# Mutating a minibinder against a Streptomyces anti-sigma factor antagonist

An asparagine projecting from a helix was the most distinctive residue of this site, on an anti-sigma factor antagonist from an unclassified Streptomyces. Beside it lay a largely hydrophobic patch and loops bearing acidic residues. All structures and binding outcomes described here came from computational prediction, not measurement.

Target sequence: MDHEAVGTAGLGRRLHVEVGQHGSSTVFTPAGELDHHTADLLAEPITKAVEEGATRLVVDCSGLEFCDSTGLNVLLGARLQAEARGGAVHLAAMRPTVARVFEITGADSVFSVHETLDQALQE

Starting binder, 68 residues: MSRKELIKKYVEKLKNASREEDVDILEELLKNIPPEDREEVIKEFKEYAGEDYYNQYAQILPFLLSKQ

Here is the predicted structure of the unmutated complex.
Amino acid sequence: MDHEAVGTAGLGRRLHVEVGQHGSSTVFTPAGELDHHTADLLAEPITKAVEEGATRLVVDCSGLEFCDSTGLNVLLGARLQAEARGGAVHLAAMRPTVARVFEITGADSVFSVHETLDQALQE
Amino acid sequence: MSRKELIKKYVEKLKNASREEDVDILEELLKNIPPEDREEVIKEFKEYAGEDYYNQYAQILPFLLSKQ
Repeated sequence: MDHEAVGTAGLGRRLHVEVGQHGSSTVFTPAGELDHHTADLLAEPITKAVEEGATRLVVDCSGLEFCDSTGLNVLLGARLQAEARGGAVHLAAMRPTVARVFEITGADSVFSVHETLDQALQE
Repeated sequence: MSRKELIKKYVEKLKNASREEDVDILEELLKNIPPEDREEVIKEFKEYAGEDYYNQYAQILPFLLSKQ
């Protein structure tokens, strides 16, 4: 009868994403592992925010424990969506293991990367 | 050496890789592709792996190719 009664909360997901506002910035806070299994949990709220007019996107990476090529794929897609509307994606507080993935691929050069969330929120 | 055989090899490596290894595998594939063939890589990757699997890489593959 009620197939949706199980809900995502009962699935033991490896990624949780909070979305909030701070001034002109829309802030996404992923916690856990960003990979092919969890990619839509970050991608979908970003797409929704951009379609609703968000332009300054900030991803608080302080709780991001893991990111692979499919996680990079999501973030590169977010950049493309934001820039198509004249906006930008800022990344904050990446842990060293995640930052290394960005360095290997050169992806750190195409984002605005900040050591802290507070720095990313400064306009 | 066939480009299609190379792509088949690396797609299978990606499917069997640990999550931490997949970026290195993509970088290695691209080092083995002559510059003149790089536009065909996306086409042949999609043909071999299928659209759903390709979509996991649809942004990162063009990004990596643009940096070569």

That asparagine, the target's Asn73, hydrogen-bonded to the backbone of binder helix 4, whose Ile60, Phe63 and Leu64 covered the hydrophobic patch. Binder helix 2 faced the target's Ser69 and acidic loops. Every mutation below was made in the binder, and each variant was compared with the baseline, meaning the best design up to that point.

## 1. L26E

L26E was predicted to be strongly deleterious. Leu26 had only grazed the target's Ser69, yet with glutamate there the binder could not be placed reliably. So slight a contact did not explain the result, though a charge may have disturbed the binder's own packing.

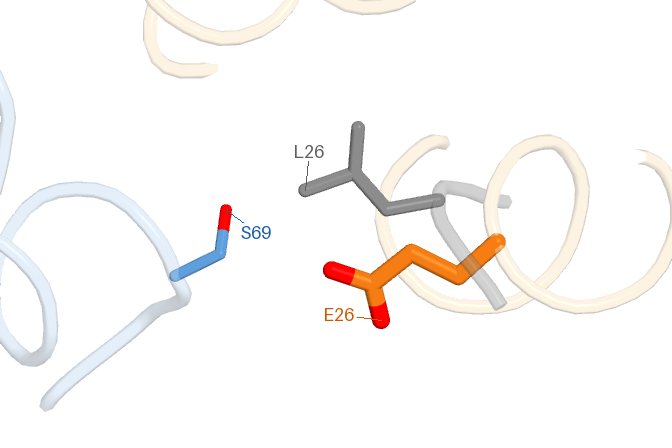
L26E beside the target's Ser69, with the old side chain in gray, the new one in orange and the target residue in blue. Here and below, any dashes link polar atoms that lie close in one sampled model; the text follows the consensus of the predictions, so the two can differ.

## 2. Q59N

Q59N was predicted to be strongly beneficial and entered the baseline. Like glutamine, Asn59 rested against the target's Asn73, Leu76 and Gly77 and bonded to Asn73 through its own backbone. It also added a hydrogen bond to the backbone of Asn73, while binder Lys67 gained one to the backbone of the target's Thr105. Being one methylene shorter probably put the amide at a better distance from the target helix.

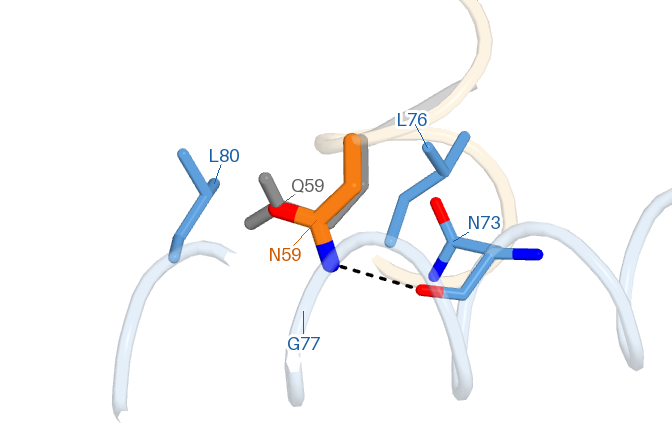
Q59N with the target's Asn73, Leu76, Gly77 and Leu80.

## 3. R19P

The prediction for R19P was neutral, so arginine stayed. Arg19 had formed salt bridges with the target's Glu33 and Asp35, but also sat near its positively charged Arg14. Proline gave up both attraction and repulsion while lying against the target's Phe66 and Asp68, and these changes may have roughly cancelled.

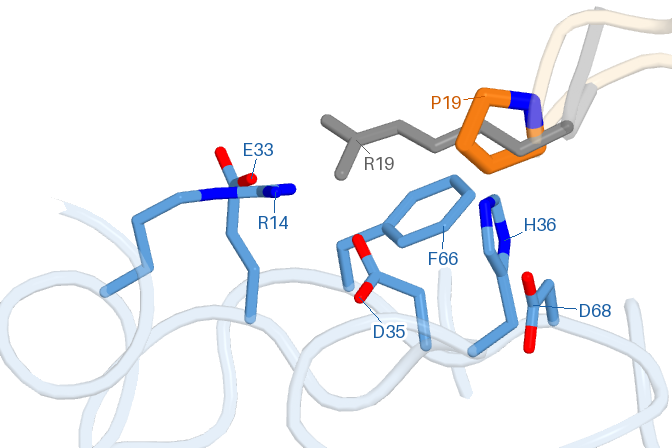
R19P among the target's Arg14, Glu33, Asp35, Phe66 and Asp68.

## 4. V23L

V23L was predicted to be beneficial and was carried forward. Valine had reached only the target's Ser69, whereas leucine also reached Leu72 and Thr105. Binder Arg19 settled against the target's Asp35 and Asp68 as well. The longer nonpolar side chain probably filled space at the edge of the hydrophobic patch, and leucine generally suits a helix better than valine does.

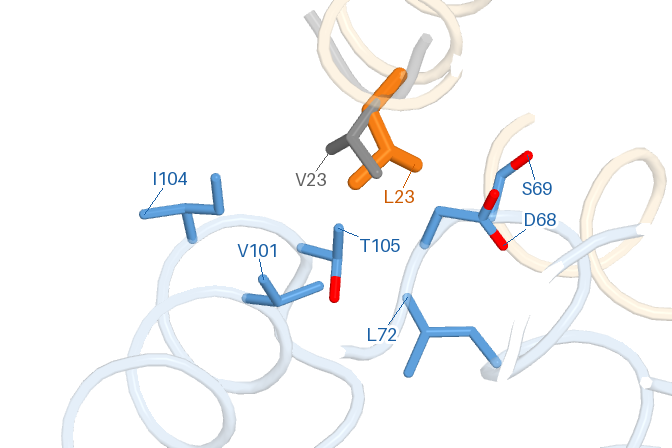
V23L with the target's Ser69, Leu72, Val101, Ile104 and Thr105.

## 5. L64Q

L64Q came out as deleterious in the prediction and was dropped. Leu64 had leaned on the target's Thr105, which glutamine hardly reached, and binder Leu23 lost contact with the target's Leu72. A polar amide was presumably a poorer partner for the threonine's methyl group.

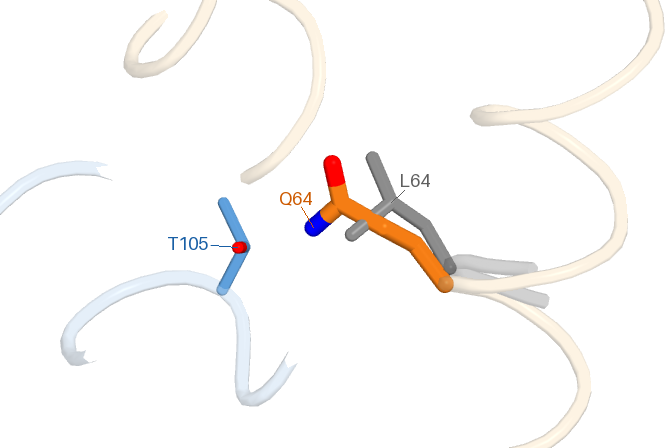
L64Q next to the target's Thr105.

## 6. D22N

D22N was predicted to be neutral, leaving the baseline unchanged. Asp22 had hydrogen-bonded to the side chain and backbone of the target's Ser69, at the price of sitting near its negative Asp68. Asn22 only brushed those residues, and binder Arg19 lost its contact with Asp68. Relief from charge repulsion may have offset the missing bonds.

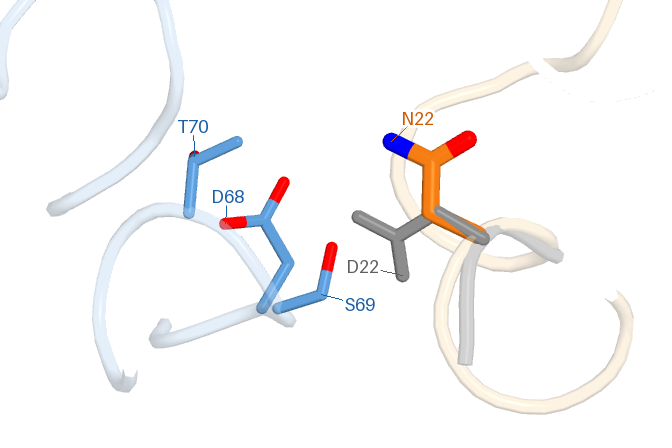
D22N with the target's Asp68, Ser69 and Thr70.

## 7. E20F, D22N and L64Y

Together, E20F, D22N and L64Y were predicted to be strongly deleterious. Binder position 20 moved from the target's Phe66 to its Leu76 and Ala107, and Asn22 bonded to the backbone of target Ile104. Position 64 went the opposite way, leaving the target's Thr105 for its Phe66, Cys67 and Asp68. This exchange of partners suggested a reoriented binder, although no single mutation could be blamed.

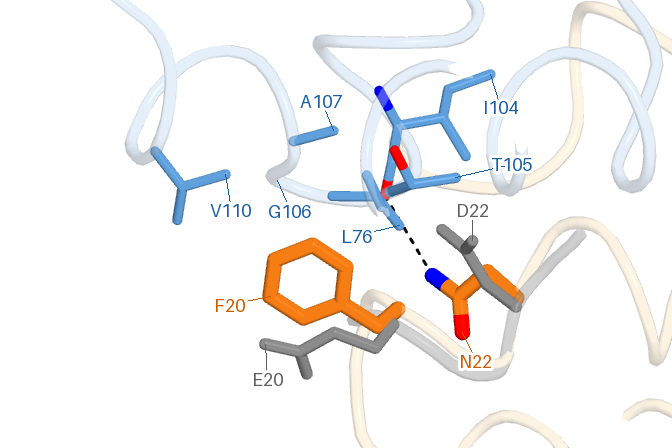
D22N and E20F near the target's Leu76, Ile104 and Ala107, with the old binder laid onto the new pose.

## 8. R19L, F63W and K67R

The variant carrying R19L, F63W and K67R was predicted to be strongly deleterious. Leu19 could not keep the salt bridges, Trp63 touched the target's Thr105 but lost its Val110, and Arg67 bonded to the backbone of Thr105. The bulkier indole may have fitted the patch poorly, but F63W was never tested alone.

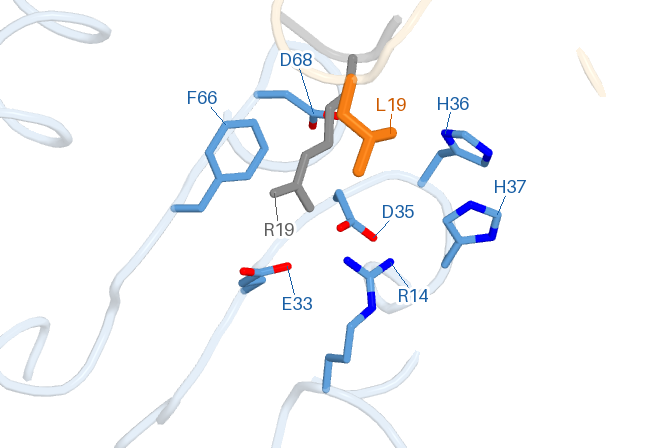
R19L among the target's Arg14, Glu33, Asp35, Phe66 and Asp68.

## 9. R19P

On the baseline that now contained Leu23, R19P was predicted to be neutral and was not kept. Proline preserved packing with the target's Asp35, Phe66 and Asp68, although binder Asn59 and Ile60 slipped away from target Gly77 and Ser69, respectively. The salt bridges again looked dispensable when proline took their place.

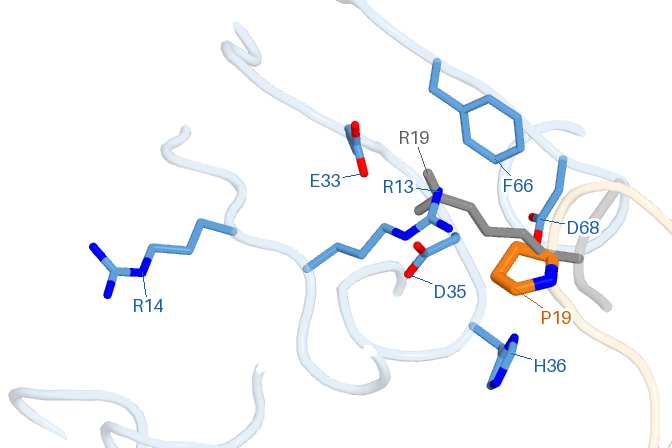
R19P with the target's Arg13, Arg14, Glu33, Asp35, Phe66 and Asp68.

## 10. K67R

K67R had a neutral predicted effect, and lysine remained. Lys67 had skimmed the target's Thr105 and Gly106. Arginine made a hydrogen bond to the Thr105 backbone, while binder Leu23 lost the target's Leu72. A bond at the rim of an interface competes with water, which may be why this one brought no net gain.

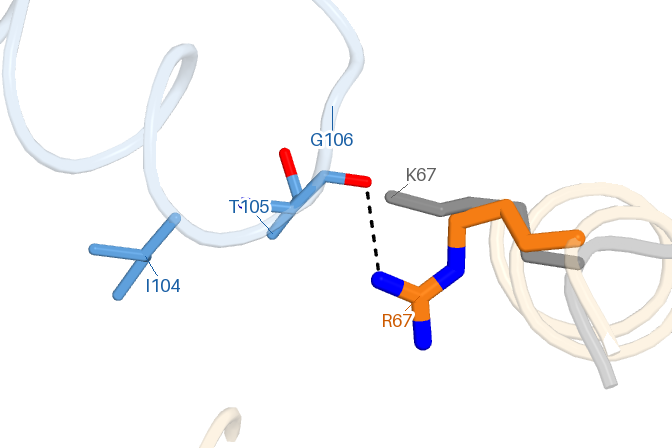
K67R beside the target's Ile104, Thr105 and Gly106.

## 11. E20D

E20D was predicted to be neutral and was set aside. Both acids made only glancing contact with the target's Phe66, so shortening the side chain while keeping its charge probably changed little that the target could sense.

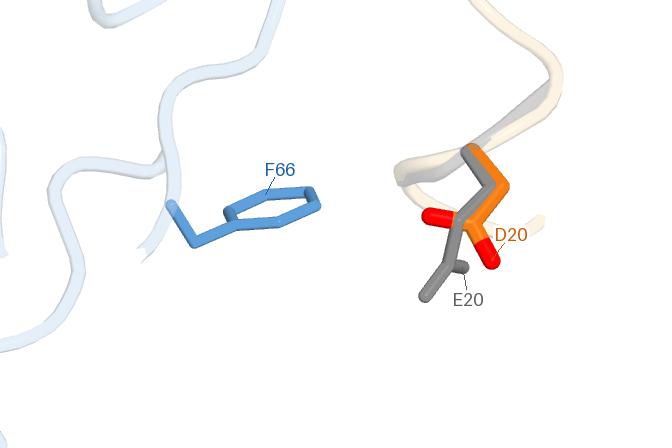
E20D next to the target's Phe66.

## 12. R19Y, E20I and F63L

Combining R19Y, E20I and F63L was predicted to be strongly deleterious. Tyr19 abandoned the salt bridges and bonded through its backbone to the target's Ser69, while binder Asp22 lost its bond to that serine's backbone. Ile20 lay against the target's Asp68, and Leu63 kept target Leu76 and Ala107 but missed Gly106 and Val110. Contacts changed on both binder helices, so the cause could not be isolated.

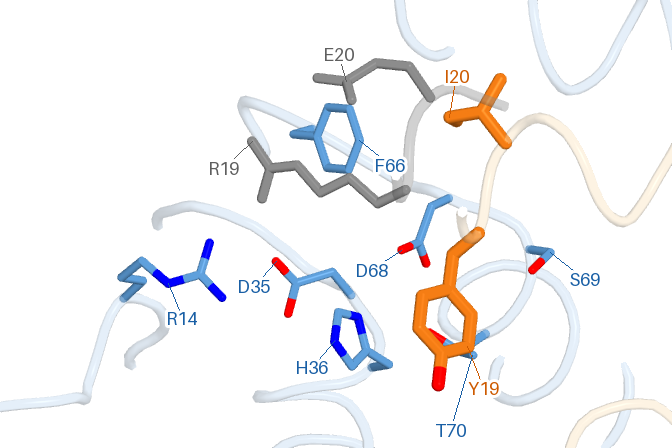
R19Y and E20I with the target's His36, Phe66, Asp68, Ser69 and Thr70.

## 13. D22S

For D22S the prediction was strongly deleterious, and no dependable binding arrangement emerged. Serine may have been too short to span the gap that Asp22 had bridged to the target's Ser69. Lost hydrogen bonds could not be the whole explanation, however, because asparagine had lost them in variant 6 without penalty.

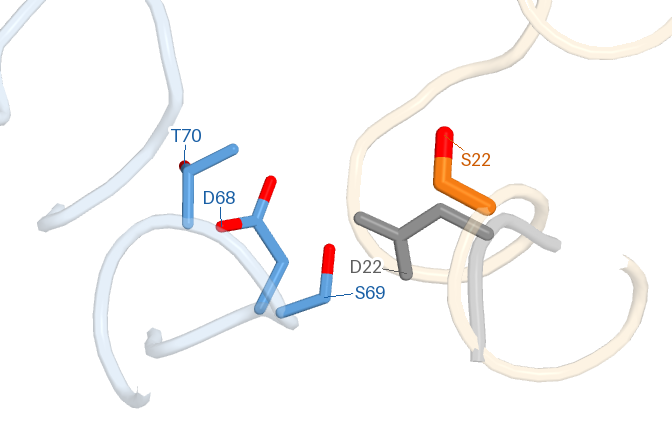
D22S near the target's Asp68, Ser69 and Thr70, with the variant laid onto the earlier design's pose.

## 14. Q56A

Q56A was predicted to be neutral, so the baseline kept glutamine. Binder position 56 bonded to the target's Asn73 through its backbone, and alanine did the same. A main-chain contact can survive the removal of most of a side chain, provided the local fold holds.

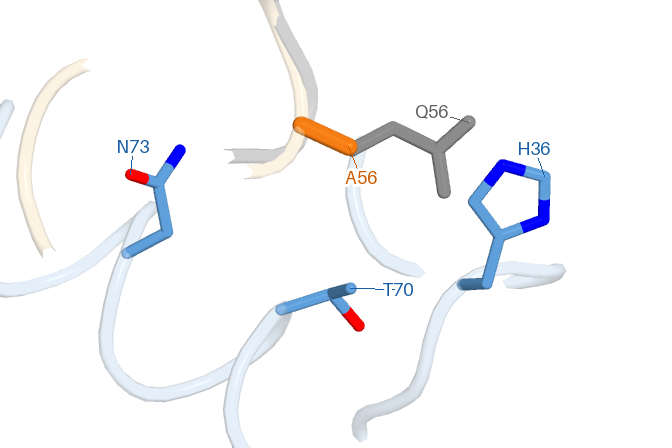
Q56A with the target's His36, Thr70 and Asn73.

## 15. R19N

R19N was predicted to be deleterious. Asn19 traded the salt bridges for hydrogen bonds to the target's Asp35 and His36 and no longer lay against Asp68, while binder Ile60 lost target Ser69. Since proline had been tolerated, losing the charge was unlikely to be the sole cause. Proline may have compensated through nonpolar packing or rigidity that asparagine lacked.

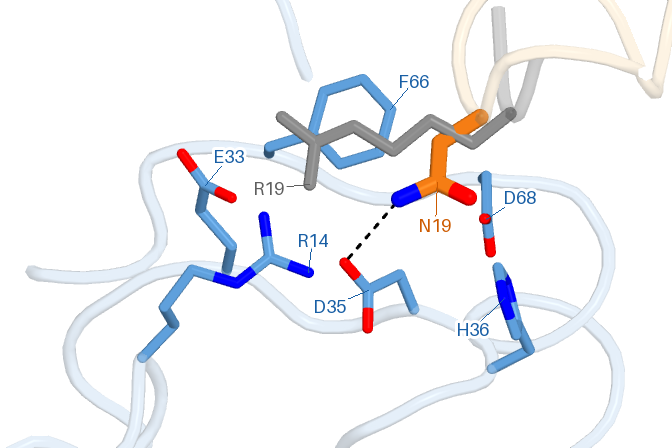
R19N among the target's Glu33, Asp35, His36, Phe66 and Asp68.

## 16. L23K

A strongly deleterious effect was predicted for L23K. Leucine had nestled against the target's Ser69, Leu72 and Thr105, whereas lysine only skirted Ile104 and Thr105. Burying a charge without a partner is costly, and together with V23L this suggested that the spot favored nonpolar bulk.

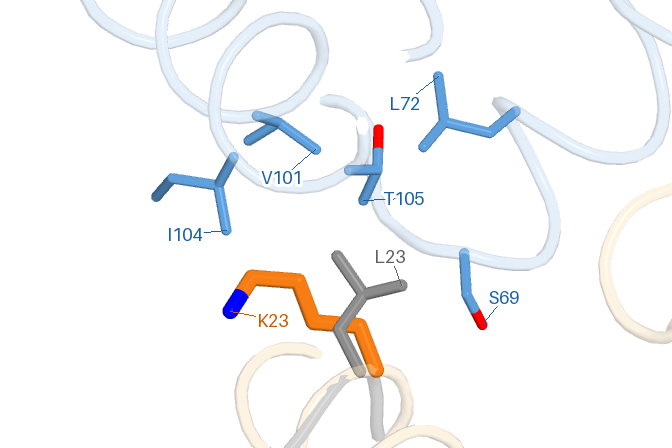
L23K with the target's Ser69, Leu72, Val101, Ile104 and Thr105.

## 17. R19F, Y57Q and F63I

R19F, Y57Q and F63I were jointly predicted to be strongly deleterious. The variant had no trustworthy placement, so its new contacts could not be read. It had replaced the salt-bridging arginine, the tyrosine on the target's Thr70 and the phenylalanine on the hydrophobic patch, and any of these might have mattered.

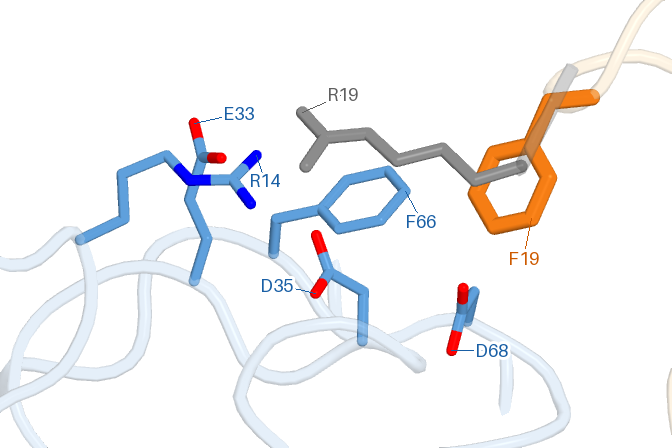
R19F with the target's Arg14, Glu33, Asp35, Phe66 and Asp68.

## 18. L23S, N59L and I60Y

The set L23S, N59L and I60Y was predicted to be strongly deleterious. Ser23 scarcely reached the target's Ile104, Leu59 lacked the bond to the backbone of target Asn73, and Tyr60 lost target Leu72 and Leu76. The binder shifted, and its Arg19 lost the salt bridge to the target's Asp35. Both earlier gains were removed at once, so the tyrosine's own effect remained unknown.

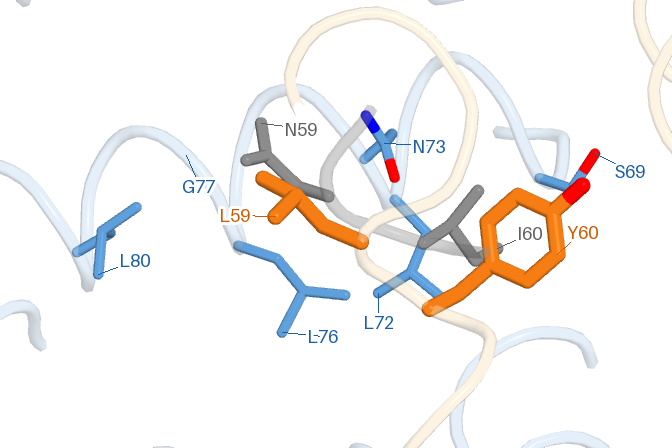
I60Y and N59L with the target's Ser69, Leu72, Asn73, Leu76 and Gly77.

## 19. D22N, E27L and K67R

Together, D22N, E27L and K67R were predicted to be beneficial, and all three joined the baseline. Asn22 kept the bonds to the target's Ser69 and replaced the repulsion with Asp68 by a hydrogen bond. Arg67 bonded to the target's Ser109, while binder position 27 had no lasting target contact before or after. Binder Arg19 and Leu23 lost touch with target Asp68 and Leu72, respectively.

D22N and K67R had each been neutral alone, with different contacts. Leu27 may have acted through the binder's own structure, or the mutations may have cooperated, but no variant separated these possibilities.

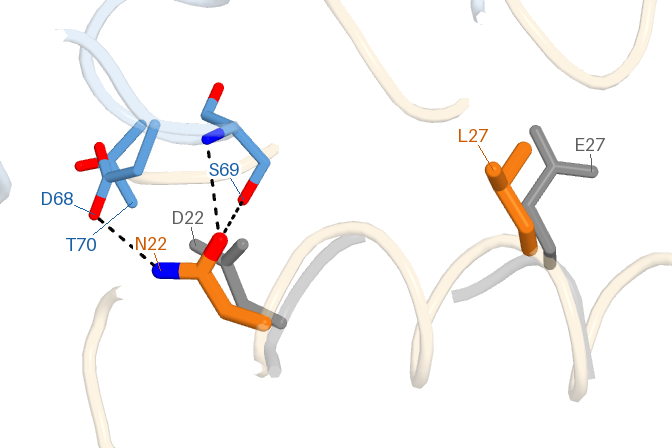
D22N and E27L with the target's Asp68, Ser69 and Thr70.

## What this target wanted from a binder

The best design carried D22N, V23L, E27L, Q59N and K67R. It was predicted to be far better than the start, with a confidently modelled interface.

Final sequence: MSRKELIKKYVEKLKNASREENLDILLELLKNIPPEDREEVIKEFKEYAGEDYYNQYANILPFLLSRQ

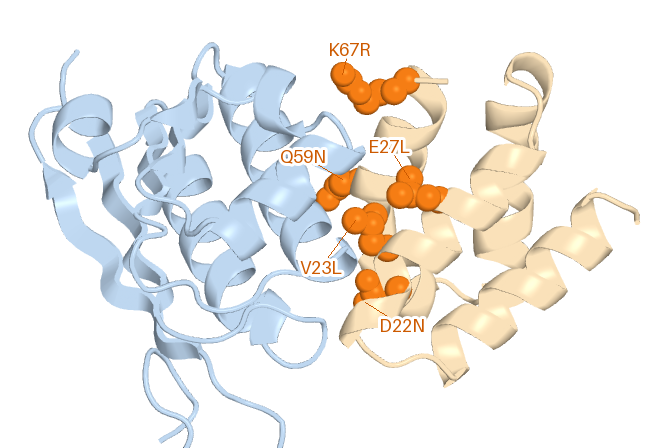
The whole final complex, with the target in pale blue, the binder in pale orange and the side chains that differ from the start as orange spheres.

On binder helix 4, the predictions favored a backbone that met the target's Asn73, with asparagine at position 59 bonding back to the target's main chain. Q59N gave the largest predicted gain of any single mutation. Around it, the best design kept the nonpolar Ile60, Phe63 and Leu64 over the target's Leu72, Leu76, Thr105 and Val110. The preference for leucine over glutamine at 64 was tested directly, whereas binder positions 57, 60 and 63 changed only in combinations.

On helix 2, the predictions favored leucine at 23 and either aspartate or asparagine at 22, facing the target's Asp68 and Ser69. Asparagine came out ahead only alongside binder Leu27 and Arg67. Position 19 accepted arginine or proline, and the single mutations tried at 20, 56 and 67 made little difference.

The predictions argued against lysine at binder position 23, glutamate at 26, serine at 22, asparagine at 19 and glutamine at 64, as well as every combination that replaced Phe63. Each time a leucine was exchanged for a polar or charged residue, predicted binding suffered, even where that leucine had hardly met the target.